# Side-chain swaps in a nanobody against a bacterial cupin

The surface this nanobody covers is a patch of strands and loops on a bacterial cupin type-2 domain-containing protein, together with a short helix and tail at its C-terminus. All structures and binding effects described here are computed, and none has been measured.

Target sequence: MQTIRVEETEGEVFPAGRRSCILGGPRGLPVEQFAVGHSTLFPQGAIPEHAHSNEEVYVVLAGRGEMRVGNDVRQVAATTAIYIPSNVPHSLINDSDEDLVVMWMYAPGGVVGHWEDERGGRPA

Starting nanobody: QLQLQESGPGLVKPSETLSLTCTVSGGSVLSSGYVWSWIRQPPGKGLEWIGHISSSGKTYYNPSLENRVTISVDTSKNQFSLKLSSVTAADTAVYYCARYPIRFGDGDFRDYRGQGTLVTVSS

The predicted pose of the binder on its target:
């Protein structure tokens, strides 16, 4: 049995005011068919808008925020699971004064490009 | 059109305070639904969030920097500012000011970012 703890994973603090780390897939746990990760959106921080062919689920573990999937915008809170269809633009904003914690998983696995774009400062 | 412009010294000595100002034109620092952010890009690395301030004046900082960061707003000049204390060579970077949306109601999700200003920490 292999395990990983989020608090032992260094992660990366992105320009939109969030910490994200991969728990399994490209690194971490040796997941082959999908990827799984964890993000803490600091107050007023975000996962910026992006799209990819992978279908994805976010699970809100703590806090609340505003989720956009295509043209559908909703407030989400713990313990909501959010389905994101393939190629649909999506984003999550922490519009609160507390941390918003999400777990996310997408399939097929591998690296999606939006992290590299965000590191380089390109608009979404 | 909204424009952001960084200004401040390009050279700062170690242990001193880095101080930058962002001048906002074509919009207001008091506009609700946005945060006013400082980010930086060290040489050969990706962009890093320093912190941001809301229109209500609440501040939120990158936990790894929070002991050294102050972000403030001057509404009379339509500006917001960064102070980063006790700098070292690791703080050498291109510094950008930016605006990020915090709600979706009006549909404007564009990131507005200044041209950036290089700050070198060197003796």
């Amino acid at each position: 049995m292999q395990t990983i703890r989020v608090e032992e994973t260094e992660g990366e603090v992105f320009p939109a005011g969030r910490r994200s780390c991969i728990l399994g897939g490209p690194r971490g746990l040796p997941v082959e068919q999908f990827a799984v990760g964890h993000s803490t959106l600091f107050p007023q921080g975000a996962i910026p808008e992006h799209a990819h062919s992978n279908e994805e689920v976010y699970v809100v573990l703590a806090g609340r925020g505003e989720m956009r999937v295509g043209n559908d915008v909703r407030q989400v809170a713990a313990t909501t699971a959010i389905y994101i269809p393939s190629n649909v633009p999506h984003s999550l904003i922490n519009d609160s004064d507390e941390d918003l914690v999400v777990m996310w998983m997408y399939a097929p696995g591998g690296v999606v490009g939006h992290w590299e774009d965000e590191r380089g400062g390109r608009p979404a | 059109q909204l424009q952001l412009q960084e200004s401040g010294p390009g050279l700062v000595k170690p242990s001193e305070t880095l101080s930058l100002t962002c001048t906002v034109s074509g919009g207001s620092v008091l506009s609700s639904g946005y945060v006013w952010s400082w980010i930086r890009q060290p040489p050969g690395k990706g962009l890093e969030w320093i912190g941001h301030i809301s229109s209500s004046g609440k501040t939120y900082y990158n936990p790894s920097l929070e002991n050294r960061v102050t972000i403030s707003v001057d509404t009379s000049k339509n500006q917001f500012s960064l102070k980063l204390s006790s700098v070292t060579a690791a703080d050498t970077a291109v510094y950008y000011c930016a605006r990020y949306p915090i709600r979706f109601g009006d549909g404007d999700f564009r990131d507005y970012r200044g041209q950036g200003t290089l700050v070198t920490v060197s003796s």

Numbering runs sequentially along each chain, without an antibody scheme. At the start, the binder's framework lies against target Pro15 and Phe42, its CDR2 meets target Pro43, Gln44 and Asp97, and its CDR3 reaches the strands bearing target Glu66 and Ile93. Each variant is built on and compared with the incumbent, the best design so far.

## His52Leu/Phe109Glu

What happens with leucine at CDR2 position 52 and glutamate at CDR3 position 109? The variant ranks far worse. Binder His52 hydrogen-bonds to the backbone of target Pro43 and rests on Gln44, while binder Phe109 grazes target Arg68. After the swaps, no reliable complex is predicted. Leucine cannot make that hydrogen bond, but either swap could be responsible.

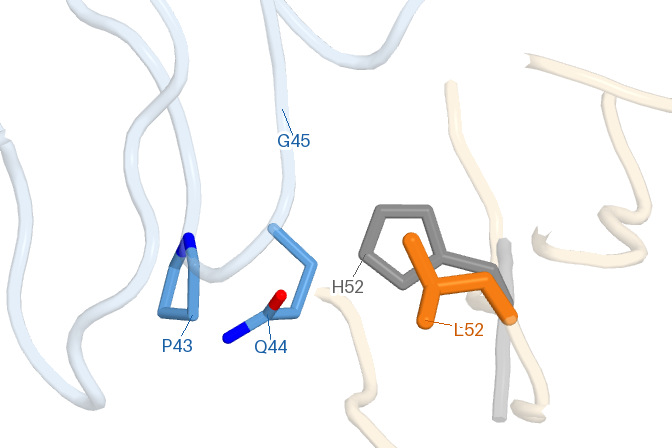
His52Leu, with the old side chain gray, the new one orange, and target Pro43, Gln44 and Gly45 blue. Here and below, any dashes link polar atoms that lie close in one sampled model; the text goes by what most predictions agree on, which may be fewer bonds.

## Phe104Thr

How does threonine fare in place of CDR3's Phe104? It is expected to hurt. The ring lies across target Glu66, Arg68, Val73, Ser91 and Ile93, and its backbone hydrogen-bonds to Glu66. Small threonine may give up that packing without compensation, although its own placement is uncertain.

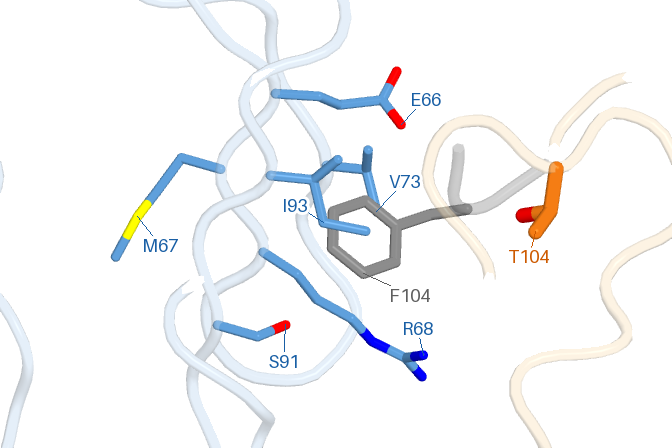
Phe104Thr laid onto the earlier pose, near target Glu66, Arg68 and Ile93.

## Phe109Arg

What does a positive charge from Phe109Arg do in CDR3? It is predicted to be harmful. Phenylalanine only brushes target Arg68, yet the variant has no dependable pose. Repulsion between the arginines is one possible cause.

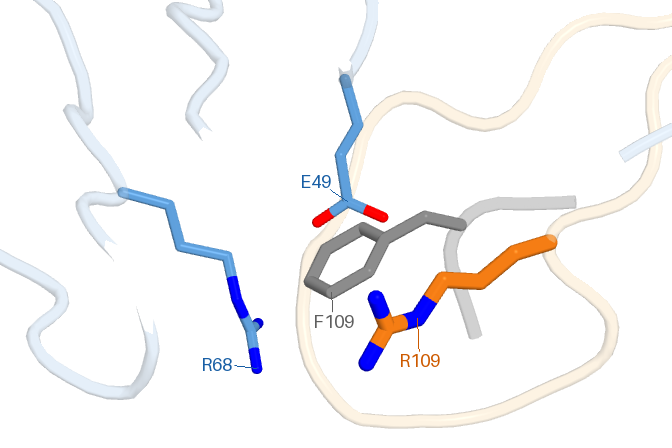
Phe109Arg beside target Glu49 and Arg68.

## Arg103Gln

And if Arg103Gln removes a charge from CDR3? The ranking is about the same. Both side chains merely skim target Glu66 and Ile93, which may explain the tolerance. Elsewhere, binder Arg113 loses its hydrogen bond to the backbone of target Gly121. The starting design stays.

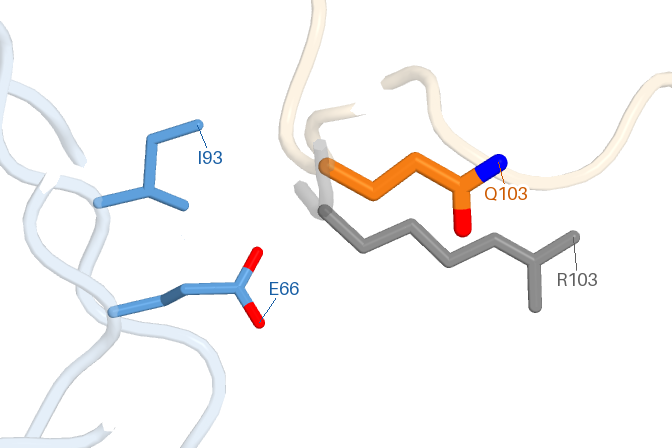
Arg103Gln beside target Glu66 and Ile93.

## Ser54Asn/Ile102Leu

What comes of pairing Ser54Asn in CDR2 with Ile102Leu in CDR3? The pair is expected to help and becomes the incumbent. Serine has no lasting contact, whereas the longer asparagine hydrogen-bonds to target Gln44. Leucine sits against Gln44 as isoleucine does, and binder Val35 loses its packing there. The new bond is a plausible benefit, but the swaps are not separated.

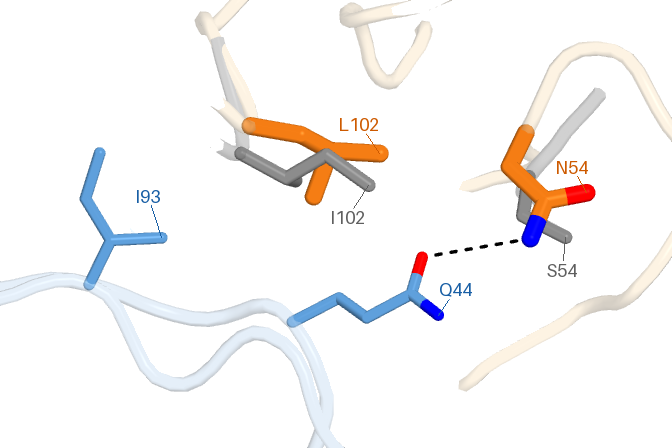
Ser54Asn/Ile102Leu with target Gln44 and Ile93.

## Val35Ser/Phe104Val

How do smaller side chains fare, with Val35Ser in CDR1 and Phe104Val in CDR3? They rank far worse. Binder Val35 now only grazes target Gln44, while Phe104 covers the target's strand patch, and the variant cannot be placed reliably. Lost ring packing may contribute, though the serine could also matter.

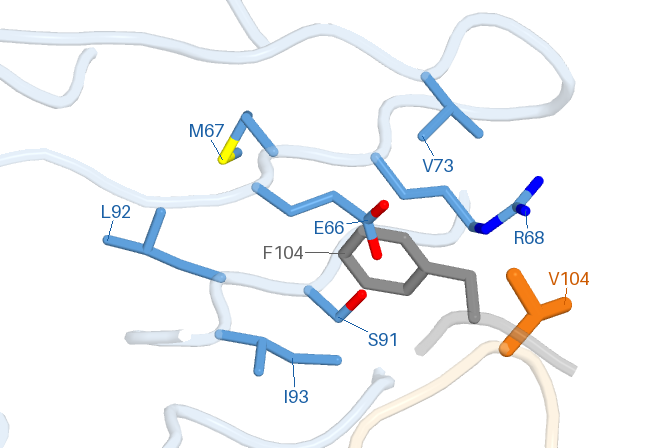
Phe104Val among target Glu66, Arg68, Val73 and Ile93.

## Thr59Ala

What follows when Thr59Ala trims a CDR2 side chain? The variant ranks better, and alanine is carried forward. Neither residue keeps contact with the target, so the contacts do not explain the gain.

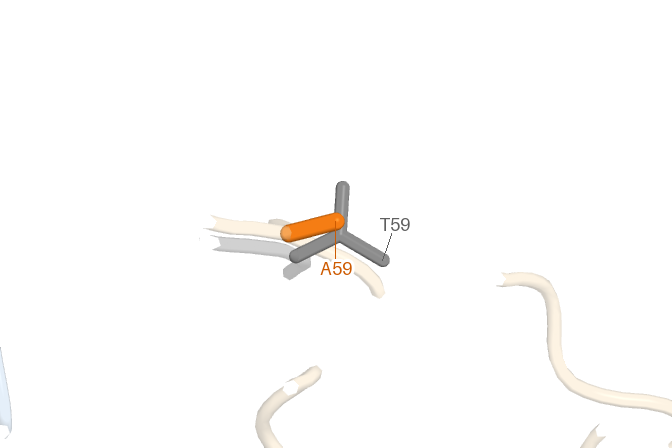
Thr59Ala, with no target residue close enough to draw.

## His52Asn

What if His52Asn trades a CDR2 ring for an amide? This is predicted to be very harmful. Histidine bonds to the backbone of target Pro43 and leans on Gln44, while asparagine yields no trustworthy pose. Polarity alone seems insufficient, perhaps because the site needs histidine's reach and flat face.

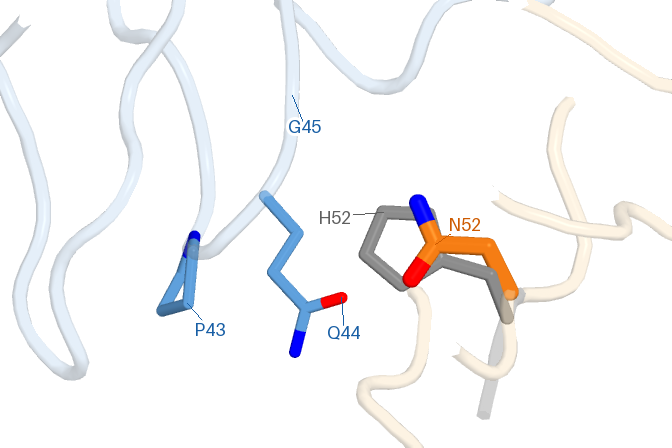
His52Asn beside target Pro43, Gln44 and Gly45.

## Pro101Trp

How does CDR3 respond to the bulk of Pro101Trp? The swap is predicted to be harmless but no improvement, and it is not kept. Proline brushes target Ile93, whereas tryptophan finds no steady partner, so its surface apparently goes unused. Elsewhere, binder Trp49 gains a hydrogen bond between its backbone and that of target Val13.

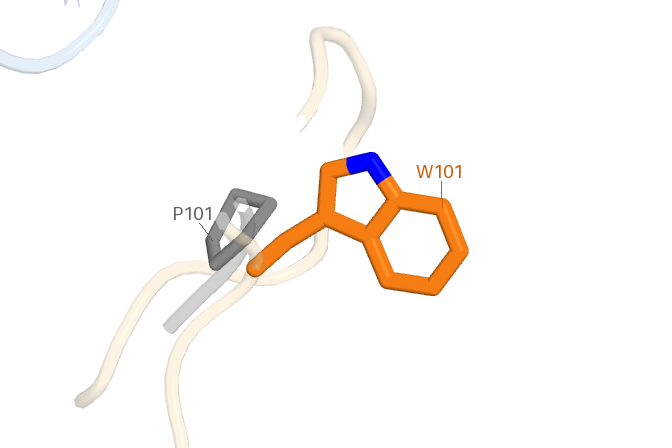
Pro101Trp, with no target residue near enough to show.

## Asn54His

Where does Asn54His, in CDR2, leave the design? It ranks far worse. Histidine rests against target Gln44 but lacks asparagine's hydrogen bond to it, suggesting that polar geometry matters more here than simple contact.

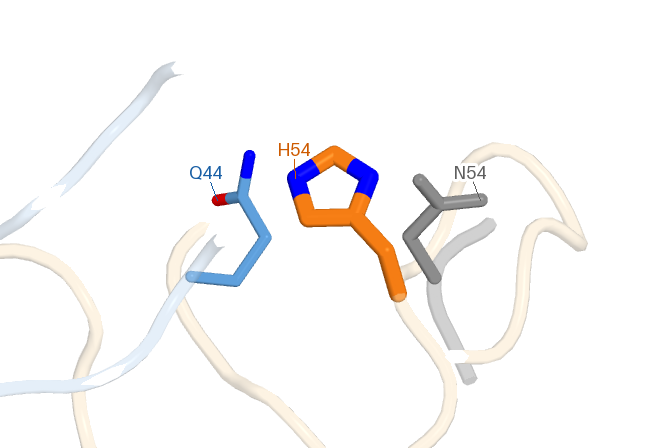
Asn54His beside target Gln44.

## Tyr60Met

What is the effect of Tyr60Met, further along CDR2? It is expected to hurt badly. Tyrosine lies against target Pro43, Gln44 and Asp97 and hydrogen-bonds to Asp97. Flexible methionine has neither ring nor hydroxyl, which may be why no convincing complex emerges.

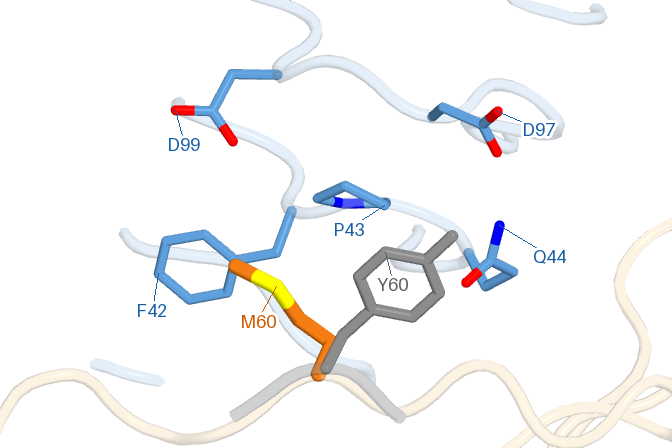
Tyr60Met near target Pro43, Gln44 and Asp97.

## Asn54Tyr/Phe104His

How do tyrosine at CDR2 position 54 and histidine at CDR3 position 104 fare together? The variant ranks far worse. The swaps replace both a hydrogen-bond partner of target Gln44 and the nonpolar ring on the target's strands. With the new pose uncertain, the damage cannot be divided between them.

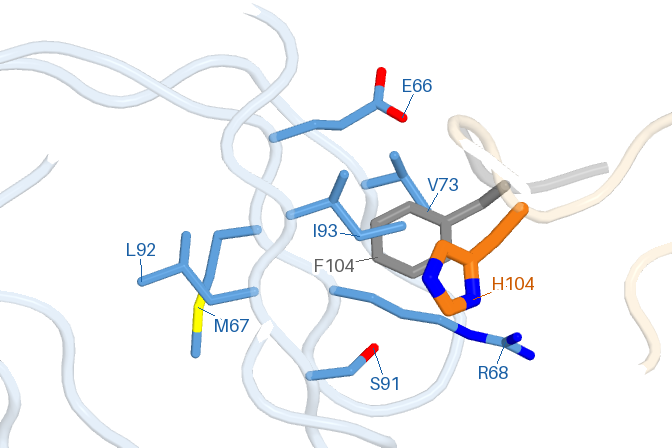
Phe104His laid onto the earlier pose, near target Glu66, Arg68 and Ile93.

## Leu102Trp

What happens when Leu102Trp enlarges a CDR3 side chain? It is predicted to be strongly harmful. Leucine fits against target Gln44, while tryptophan leaves the binder without a credible placement. The double ring may be too large for this space.

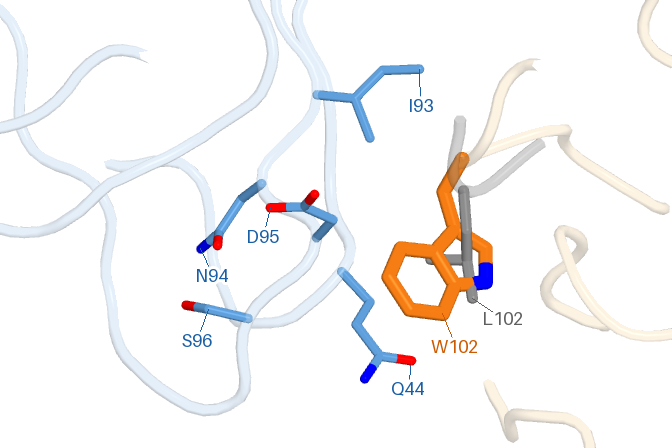
Leu102Trp laid onto the earlier pose, near target Gln44, Ile93 and Asp95.

## Leu102His/Gly107Lys

What about making CDR3 more polar with Leu102His/Gly107Lys? The pair ranks worse. Histidine keeps the packing against target Gln44 and adds a hydrogen bond, while position 107 has no steady contact before or after. Burying a polar ring or losing glycine's flexibility might outweigh the bond, but the contacts alone do not account for the decline.

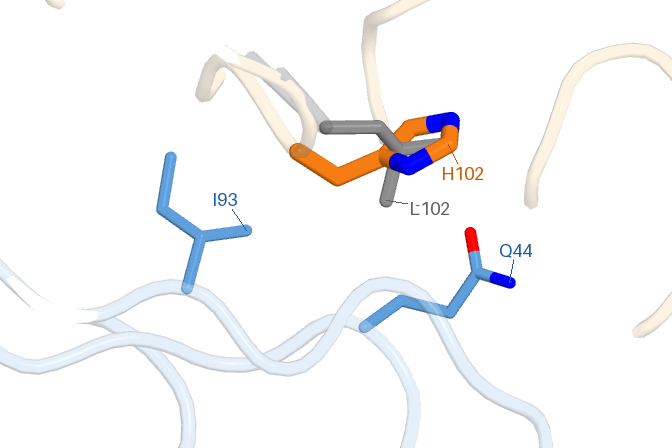
Leu102His with target Gln44 and Ile93.

## Asn54Thr

How does a hydroxyl compare with CDR2's amide in Asn54Thr? It is expected to hurt. The hydrogen bond to target Gln44 gives way to a glancing contact, probably because threonine is shorter. As with histidine, losing this bond accompanies a lower ranking.

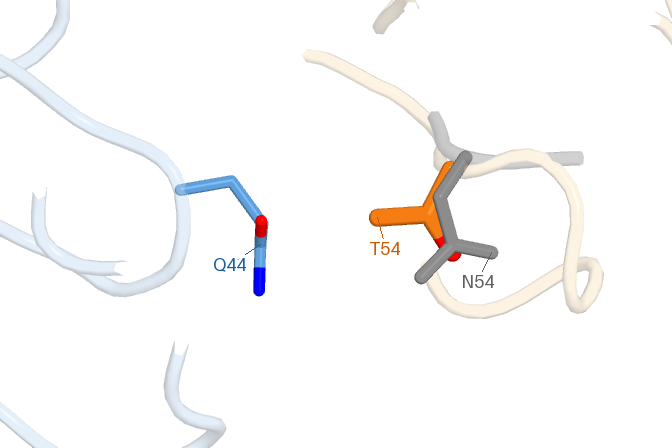
Asn54Thr beside target Gln44.

## Tyr100Arg

What does Tyr100Arg do near the start of CDR3? It is predicted to be helpful and joins the incumbent. Tyrosine at this stage rests on target Ala16. Arginine keeps that contact, extends to target Gly45 and hydrogen-bonds to the backbone of Gln44. Its long chain, tipped with hydrogen-bond donors, seems suited to reaching a backbone carbonyl.

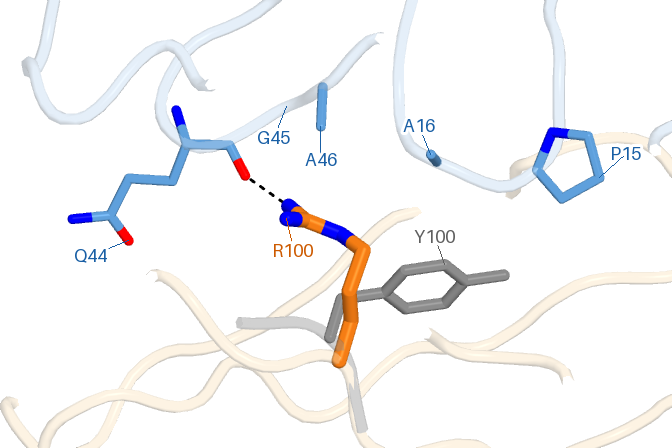
Tyr100Arg among target Ala16, Gln44 and Gly45.

## Phe104Gln

What results when Phe104Gln replaces the CDR3 ring with an amide? The variant ranks about level, and phenylalanine stays. Broad packing on the target's strands shrinks to light touches on Arg68 and Ile93. However, binder Arg103 gains salt bridges to target Glu66 and Asp95, and binder Trp49 gains a backbone hydrogen bond with target Val13. These may offset the loss.

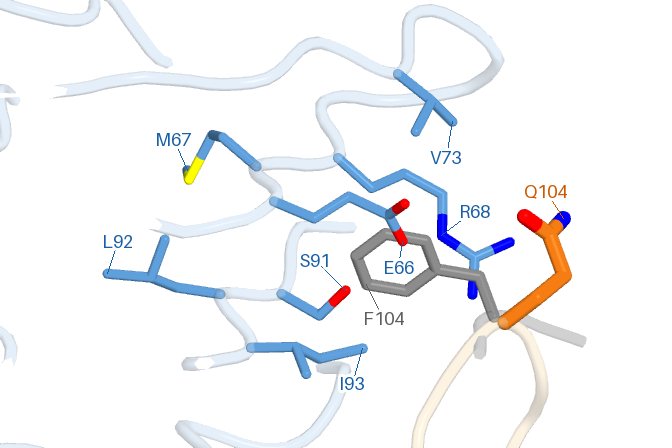
Phe104Gln near target Glu66, Arg68 and Ile93.

## Arg100Tyr/Phe104Pro

How does CDR3 fare with Arg100Tyr/Phe104Pro? The variant ranks far worse. Tyrosine settles on target Pro15, giving up arginine's contacts with Ala16, Gln44 and Gly45, and proline holds none of the strand contacts. Undoing a favorable swap probably costs something, and proline may add to that by constraining the loop.

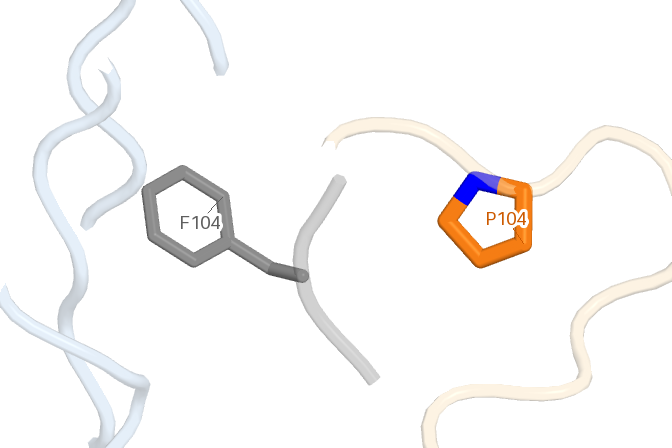
Phe104Pro, with the old binder laid onto the new pose and no target residue close enough to draw.

## Ser54Asn/Thr59Ala/Tyr100Arg/Ile102Leu

The best design overall carries these four swaps. It ranks far better than the start, and its interface is predicted with confidence.

Final nanobody: QLQLQESGPGLVKPSETLSLTCTVSGGSVLSSGYVWSWIRQPPGKGLEWIGHINSSGKAYYNPSLENRVTISVDTSKNQFSLKLSSVTAADTAVYYCARRPLRFGDGDFRDYRGQGTLVTVSS

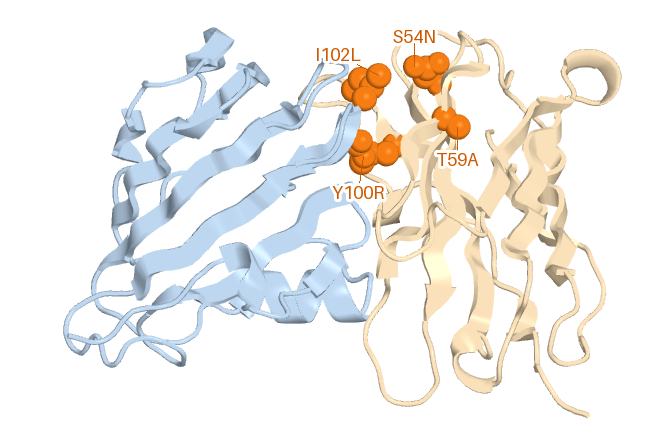
The final complex, with the target pale blue, the binder pale orange and the changed side chains as orange spheres.

The predictions favor a binder that surrounds target Gln44 and its neighbors with well-fitted partners. On the binder, that means histidine at 52 for the Pro43 backbone, asparagine at 54 for Gln44, tyrosine at 60 for packing and a bond to Asp97, and arginine at 100 for the Gln44 backbone. A medium aliphatic side chain suits position 102, and alanine is favored at 59 for reasons the contacts leave open.

Binder Phe104 covers the target's strand patch, and among its replacements only glutamine keeps pace, alongside new bonds elsewhere. Binder Ile39, Leu47 and Trp49 gather around target Pro15, and binder Arg110 lies along the target's tail, though no swap tests these. Binder Phe109 ends up against target Pro15 and Gly121, while positions 101 and 103 each tolerate the swap tried.

The predictions argue against asparagine at 52, histidine or threonine at 54, methionine at 60, tryptophan at 102, threonine at 104 and arginine at 109. Around target Gln44, they favor a close match of length and shape over simply adding bulk or polarity.